Engineer: An arginine on a helix stands beside an exposed strand edge in our target, an M67 family metallopeptidase from an Acidimicrobiia bacterium.

The target sequence is: MSSGTSASPPGGRSGGVGLPAGLPDDVGAAIIQHTRYCAPDEACGLLGVDGDGSVVIAYCLPNVHSQRRRRFTVDPAGHYRAMRHAEAHGWSIGGSFHSHPGGPAIPSPTDIAGAFDPTWWYVIAGPLPRPEVRVYRIVAGVVTEVPTGVIAAARRPGAVMAGSTP

The starting 74-residue minibinder is: QSNDTLLSTHIVKVSDDFSVRIDLKKSQFGDYYANLVHTINGKKSPWWMSLDADTEEEARKEVEEVVKYYKSLQ

Folding the sequences together gives this model.
Amino acid sequence: MSSGTSASPPGGRSGGVGLPAGLPDDVGAAIIQHTRYCAPDEACGLLGVDGDGSVVIAYCLPNVHSQRRRRFTVDPAGHYRAMRHAEAHGWSIGGSFHSHPGGPAIPSPTDIAGAFDPTWWYVIAGPLPRPEVRVYRIVAGVVTEVPTGVIAAARRPGAVMAGSTP
Amino acid sequence: QSNDTLLSTHIVKVSDDFSVRIDLKKSQFGDYYANLVHTINGKKSPWWMSLDADTEEEARKEVEEVVKYYKSLQ
Repeated sequence: MSSGTSASPPGGRSGGVGLPAGLPDDVGAAIIQHTRYCAPDEACGLLGVDGDGSVVIAYCLPNVHSQRRRRFTVDPAGHYRAMRHAEAHGWSIGGSFHSHPGGPAIPSPTDIAGAFDPTWWYVIAGPLPRPEVRVYRIVAGVVTEVPTGVIAAARRPGAVMAGSTP
Repeated sequence: QSNDTLLSTHIVKVSDDFSVRIDLKKSQFGDYYANLVHTINGKKSPWWMSLDADTEEEARKEVEEVVKYYKSLQ
């Protein structure tokens, strides 16, 4: 019902080293609905990125952790399947997401310790019933939140990326 | 261009302004997954859901559980 209530810009292009404007609206909506589907367990999955590093898809995967209400482990078979799907589309895996159904969308110490790839987008959704979806970089244990905005519009082609009207 | 095979489609009308299409697919590599498309007030939000299925029969049963979940929201 509420996927269009926010005027948040869709996820943009992450050309070069620039930050995206945030997730595309449809990816954020998928993460929210997967969060609801999995509750009270933590939802988790992977993010497919295109050649510019922009998120194009959420791969919603089983959480196989023994304490999945409070922890997550992405199913390795699901990880491999997501990788193959991404490669078939010219994409790669460039991030992960998980949910905190009962807590804030902020990385825990465990989340930070498990974030080994500094080039990934780390996305957290929570808490239910109206979760925030927040995007982070985690580099050598240092967490930086990616602000939502219009970073994708920084490149002005004659072609507008977000389909926005000037 | 998708080389994936569409095996089934289920549509659940959750409410007047919310419906879900659930497509069971088999990848070109033989893996089973579901594509879900939420339509909320006309806006479509697709996502890819991994299935724990090694066979088509198992995949169809998993999709039935997804369908039951959305029907429970009616």

How do they meet?

Analyst: Every structure and binding outcome here is computed, not measured. That arginine, target R81, joins target R84 in salt bridges with binder D31. The binder's fourth strand pairs with the backbone of target C60, while binder M49 and Y69 rest against target Y37.

Engineer: Is binding diminished in the F18E+S45A variant?

Analyst: No, it is predicted to be enhanced, making this the current lead. On the binder's fourth strand, alanine settles against target D26, which serine only grazes. Binder position 18 has no stable contact either way, but neither edit is tested alone.

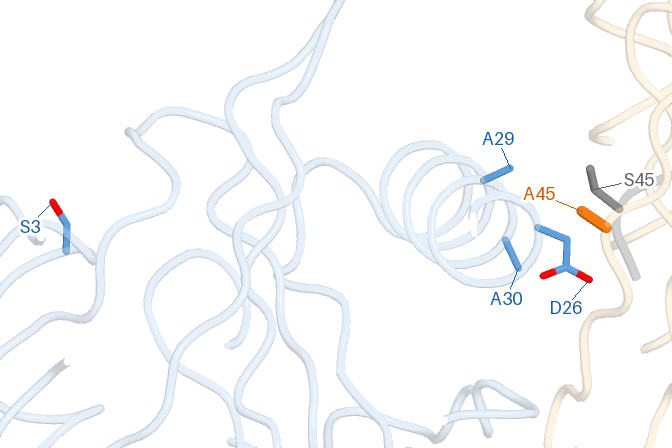
S45A near target S3, D26, A29 and A30, with the old side chain gray, the new orange and the target blue. Throughout, dashed lines are the polar contacts of just the one model drawn; a bond that most other predictions lack is treated as absent in the text.

Engineer: How would you describe the impact of A45Q?

Analyst: Strongly negative, the predictions say. Alanine sits against target D26, whereas the variant has no reliable placement. Glutamine may be too long to fit beside that helix.

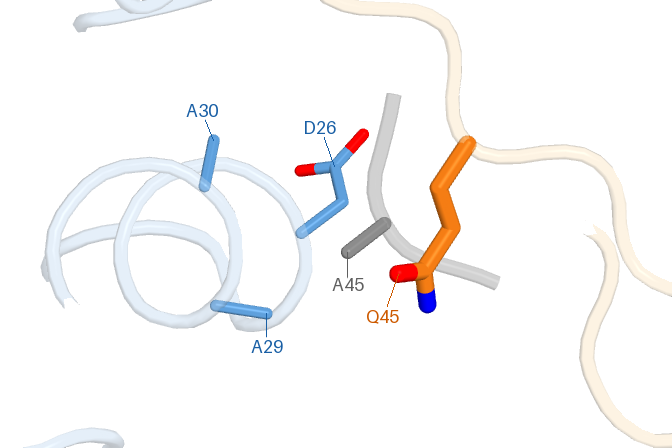
A45Q beside target D26, A29 and A30.

Engineer: What would you anticipate from D4N+M49K+L51M?

Analyst: A steep decline in predicted binding, with no convincing complex. Binder loop residues D4 and L51 have little or no contact, but M49 lies against target Y37. A charge beside that ring is a plausible culprit, though not an isolated one.

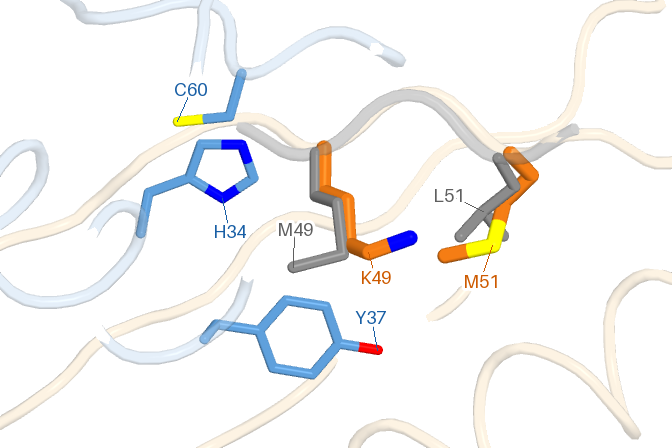
M49K and L51M overlaid on the earlier pose, with target H34, Y37 and C60.

Engineer: Does D31I+K43R+M49V diminish binding?

Analyst: Yes, greatly, as modelled, and the placement becomes uncertain. Isoleucine cannot keep binder D31's salt bridge to target R81, and valine may not reach target Y37. Binder K43 only brushes target D25 beforehand.

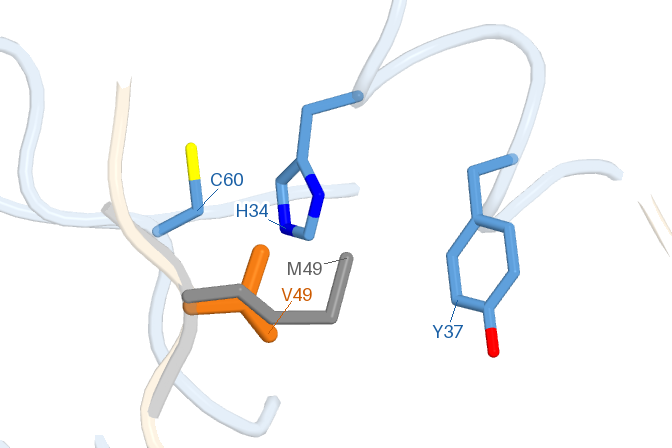
M49V overlaid on the earlier pose, with target H34, Y37 and C60.

Engineer: What is the impact of P46K?

Analyst: Positive, by prediction, and it joins the current lead. Proline presses on target D26, while lysine only skims D26 and A30, so contacts don't explain the gain. Removing proline may suit the binder's fourth strand.

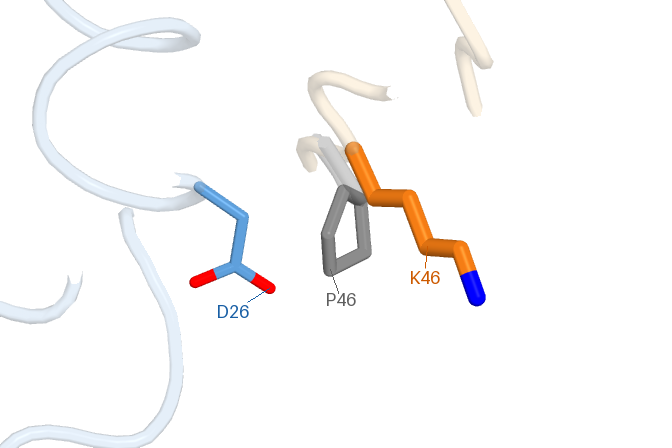
P46K beside target D26.

Engineer: What would you expect from H38F?

Analyst: A large predicted improvement, also carried forward. On the binder's third strand, histidine touches and hydrogen-bonds to target Q33. Phenylalanine keeps only the packing, suggesting that a nonpolar ring is worth more here than the bond.

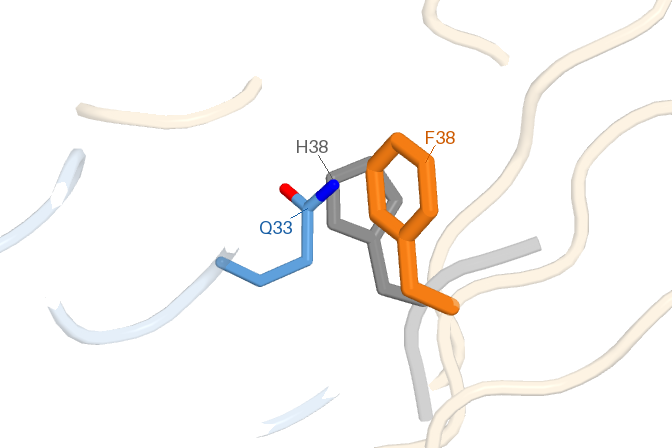
H38F beside target Q33.

Engineer: Is binding diminished with D31S?

Analyst: Yes, it is predicted to fall sharply. Serine, on the third strand, still touches target R81, but the salt bridge to target R84 disappears. These arginines apparently need a negative partner.

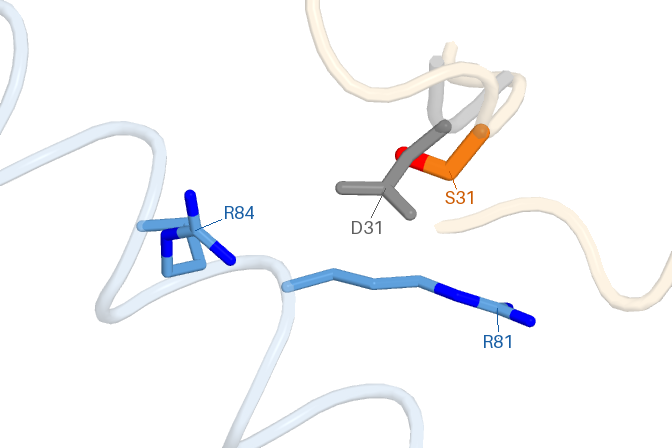
D31S with target R81 and R84.

Engineer: How would you describe the effect of F29Y+V66I+Y70M?

Analyst: Very negative in the predictions, with no dependable pose. In the current lead, loop residue F29 meets target R84, while helix residues V66 and Y70 touch target Y37 and graze target Q33, respectively. The contacts single out no culprit.

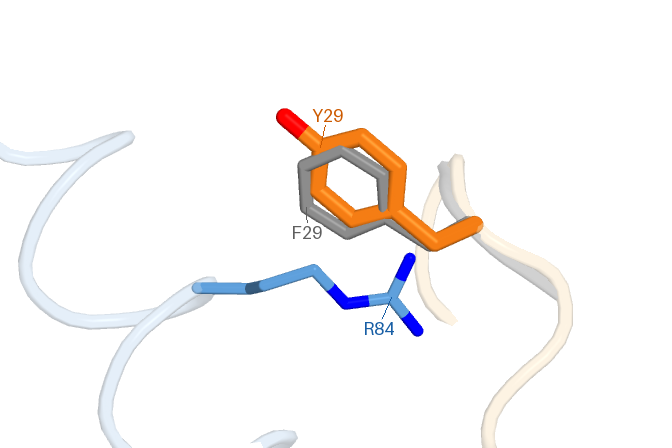
F29Y overlaid on the earlier pose, beside target R84.

Engineer: What outcome would you anticipate for D31Y+W48L?

Analyst: A large computed decline, and the binder shifts. Binder position 31 leaves the arginines for target A113. Binder W48 contacts target I57, Y59, L61, R81 and H85 and bonds to the backbone of target A58 and C60; leucine instead meets target F116. Two anchors seem to go together.

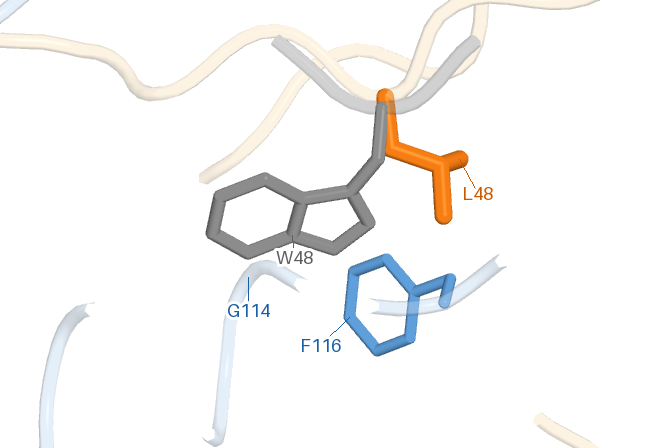
W48L near target G114 and F116, with the earlier binder overlaid on the variant's pose.

Engineer: Does D31E+Y69Q diminish binding?

Analyst: Yes, severely, by prediction, and no clear pose emerges. Glutamate keeps the charge but may misplace it. Glutamine removes the helix tyrosine that lies against target Y37 and hydrogen-bonds to target R36's backbone. Either could be responsible.

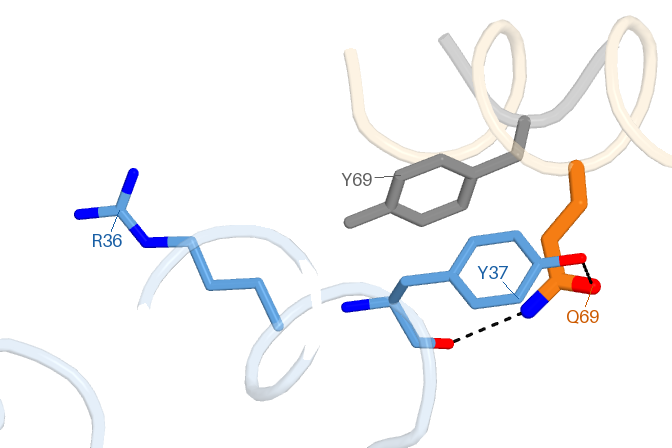
Y69Q with target R36 and Y37.

Engineer: What impact does W47A+W48I+S50M have?

Analyst: A positive one, as modelled, and this becomes the current lead. Along the fourth strand, A47 gives up tryptophan's packing on target A30, Q33 and C60. Binder I48 keeps the backbone pairing and target I57, Y59 and H85. Binder M50 retains serine's contacts and adds target Y59, R81 and A82, perhaps filling space that W48 vacates. Binder Y33, I40 and A45 also gain contacts with target H85, Q33 and D26, respectively. The credit belongs to the combination.

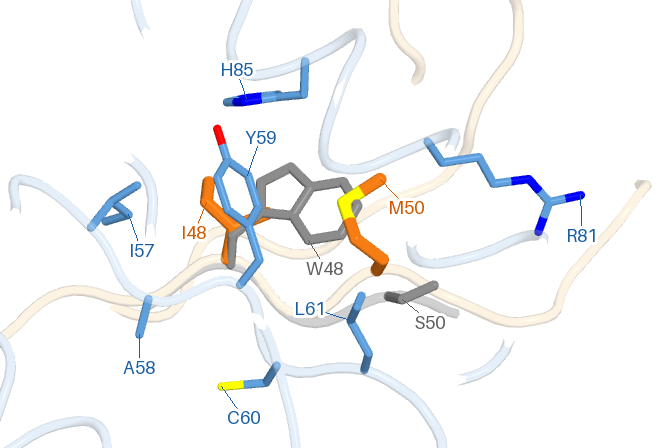
W48I and S50M with target I57 through L61, R81 and H85.

Engineer: What would you expect of E18N?

Analyst: Essentially no predicted change, so E18 stays. This second-strand position loses only a glancing touch on target Q33, and contacts shift elsewhere to little net effect.

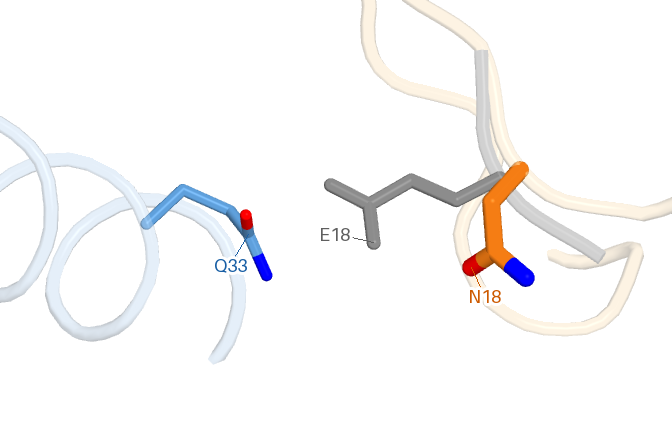
E18N near target Q33.

Engineer: Is binding diminished in the Q1N variant?

Analyst: No, it is modelled as about the same, and Q1 stays. The binder's terminal glutamine touches and hydrogen-bonds to target H89. The shorter asparagine does neither, so that contact looks dispensable.

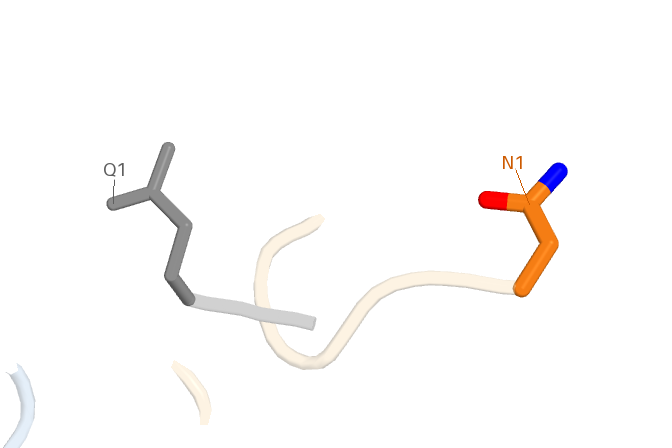
Q1N with the earlier binder overlaid on the variant's pose and no target residue near enough to draw.

Engineer: How would you describe the impact of Q1M+A47F?

Analyst: Negative, the predictions indicate. Methionine loses the hydrogen bond but touches target A88 and H89. Phenylalanine presses on target A30, H34, A58 and C60, where alanine makes little contact. Crowding is possible, but this trial cannot separate the edits.

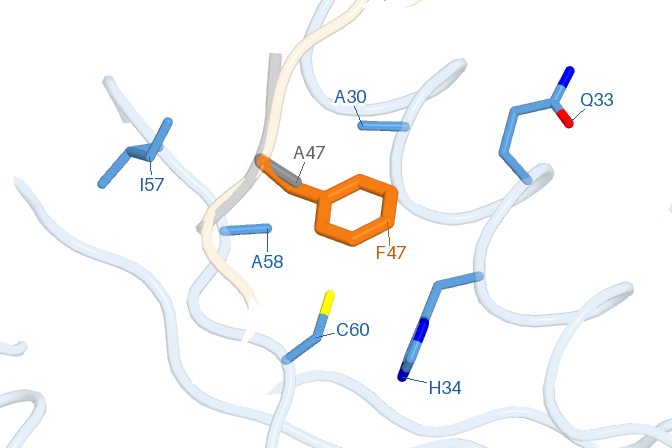
A47F among target A30, Q33, H34, I57, A58 and C60.

Engineer: What would you anticipate from A47G?

Analyst: Essentially no change in computed binding, so A47 stays. Both residues only skim the target around A30, I57 and A58, suggesting that the methyl group adds little.

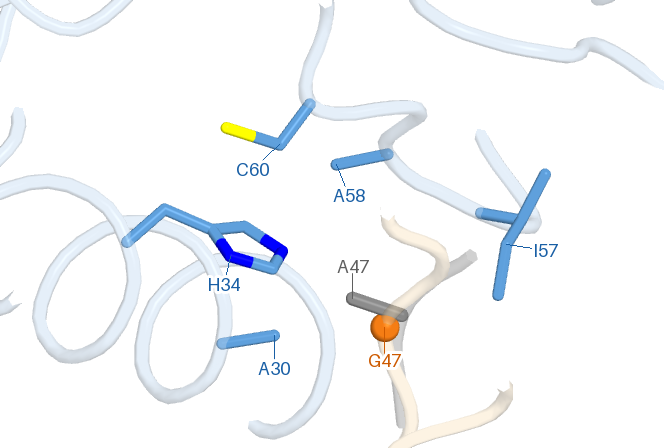
A47G among target A30, H34, I57, A58 and C60.

Engineer: Does D31M+F38L+Y69S diminish binding?

Analyst: Yes, drastically in the predictions, leaving no trustworthy pose. The binder gives up the charge facing target R81 and R84 and the rings against target Q33 and Y37. All three losses may contribute.

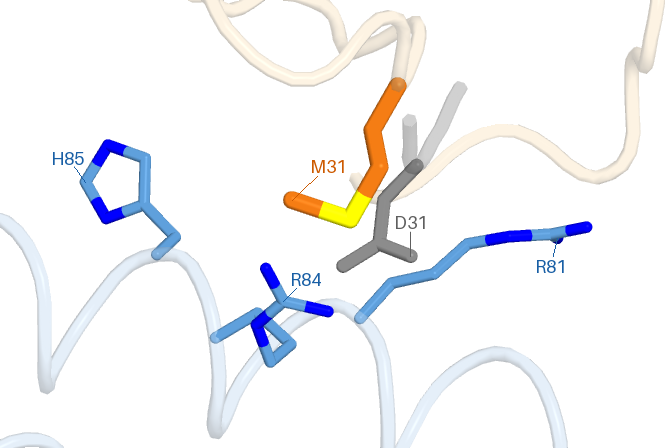
D31M with target R81, R84 and H85.

Engineer: What is the impact of K44Y+I48K+L51E?

Analyst: Strongly negative, as computed, with the placement unresolved. Beforehand, binder K44 grazes target D26, and binder L51's backbone bonds to target R81. Lysine at 48 would bring charge against target I57 and Y59, a likely but unproven cause.

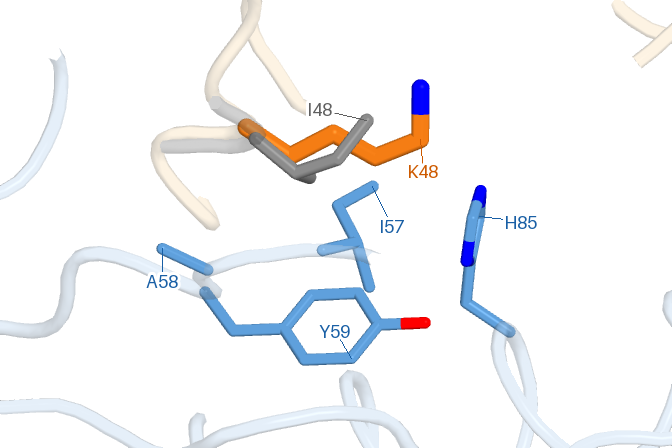
I48K with target I57, A58, Y59 and H85.

Engineer: Which design is best overall?

Analyst: The one carrying F18E+H38F+S45A+P46K+W47A+W48I+S50M, predicted to bind far better than the start, with a confidently modelled interface.

Its sequence is: QSNDTLLSTHIVKVSDDESVRIDLKKSQFGDYYANLVFTINGKKAKAIMMLDADTEEEARKEVEEVVKYYKSLQ

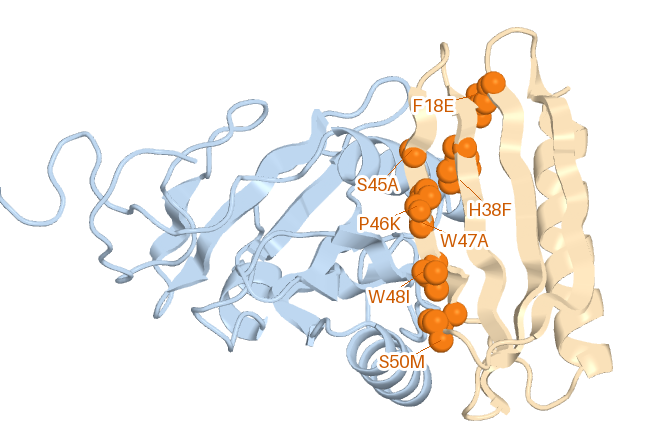
The final complex, with the target pale blue, the binder pale orange and changed side chains as orange spheres.

Engineer: So what does this target want from a binder?

Analyst: The predictions favor a strand paired with target A58 and C60, with hydrophobic side chains at binder 48 and 50 covering target I57, Y59 and L61. They favor aspartate at binder 31 for target R81 and R84, and phenylalanine at binder 38 against target Q33. Binder M49, V66 and Y69 surround target Y37 and look worth keeping, though none is tested alone.

Small residues suit binder 45 and, alongside I48 and M50, binder 47, while lysine is preferred to proline at 46. The predictions discourage replacing binder D31 or putting glutamine at 45 and, less certainly, placing lysine at 48 or 49.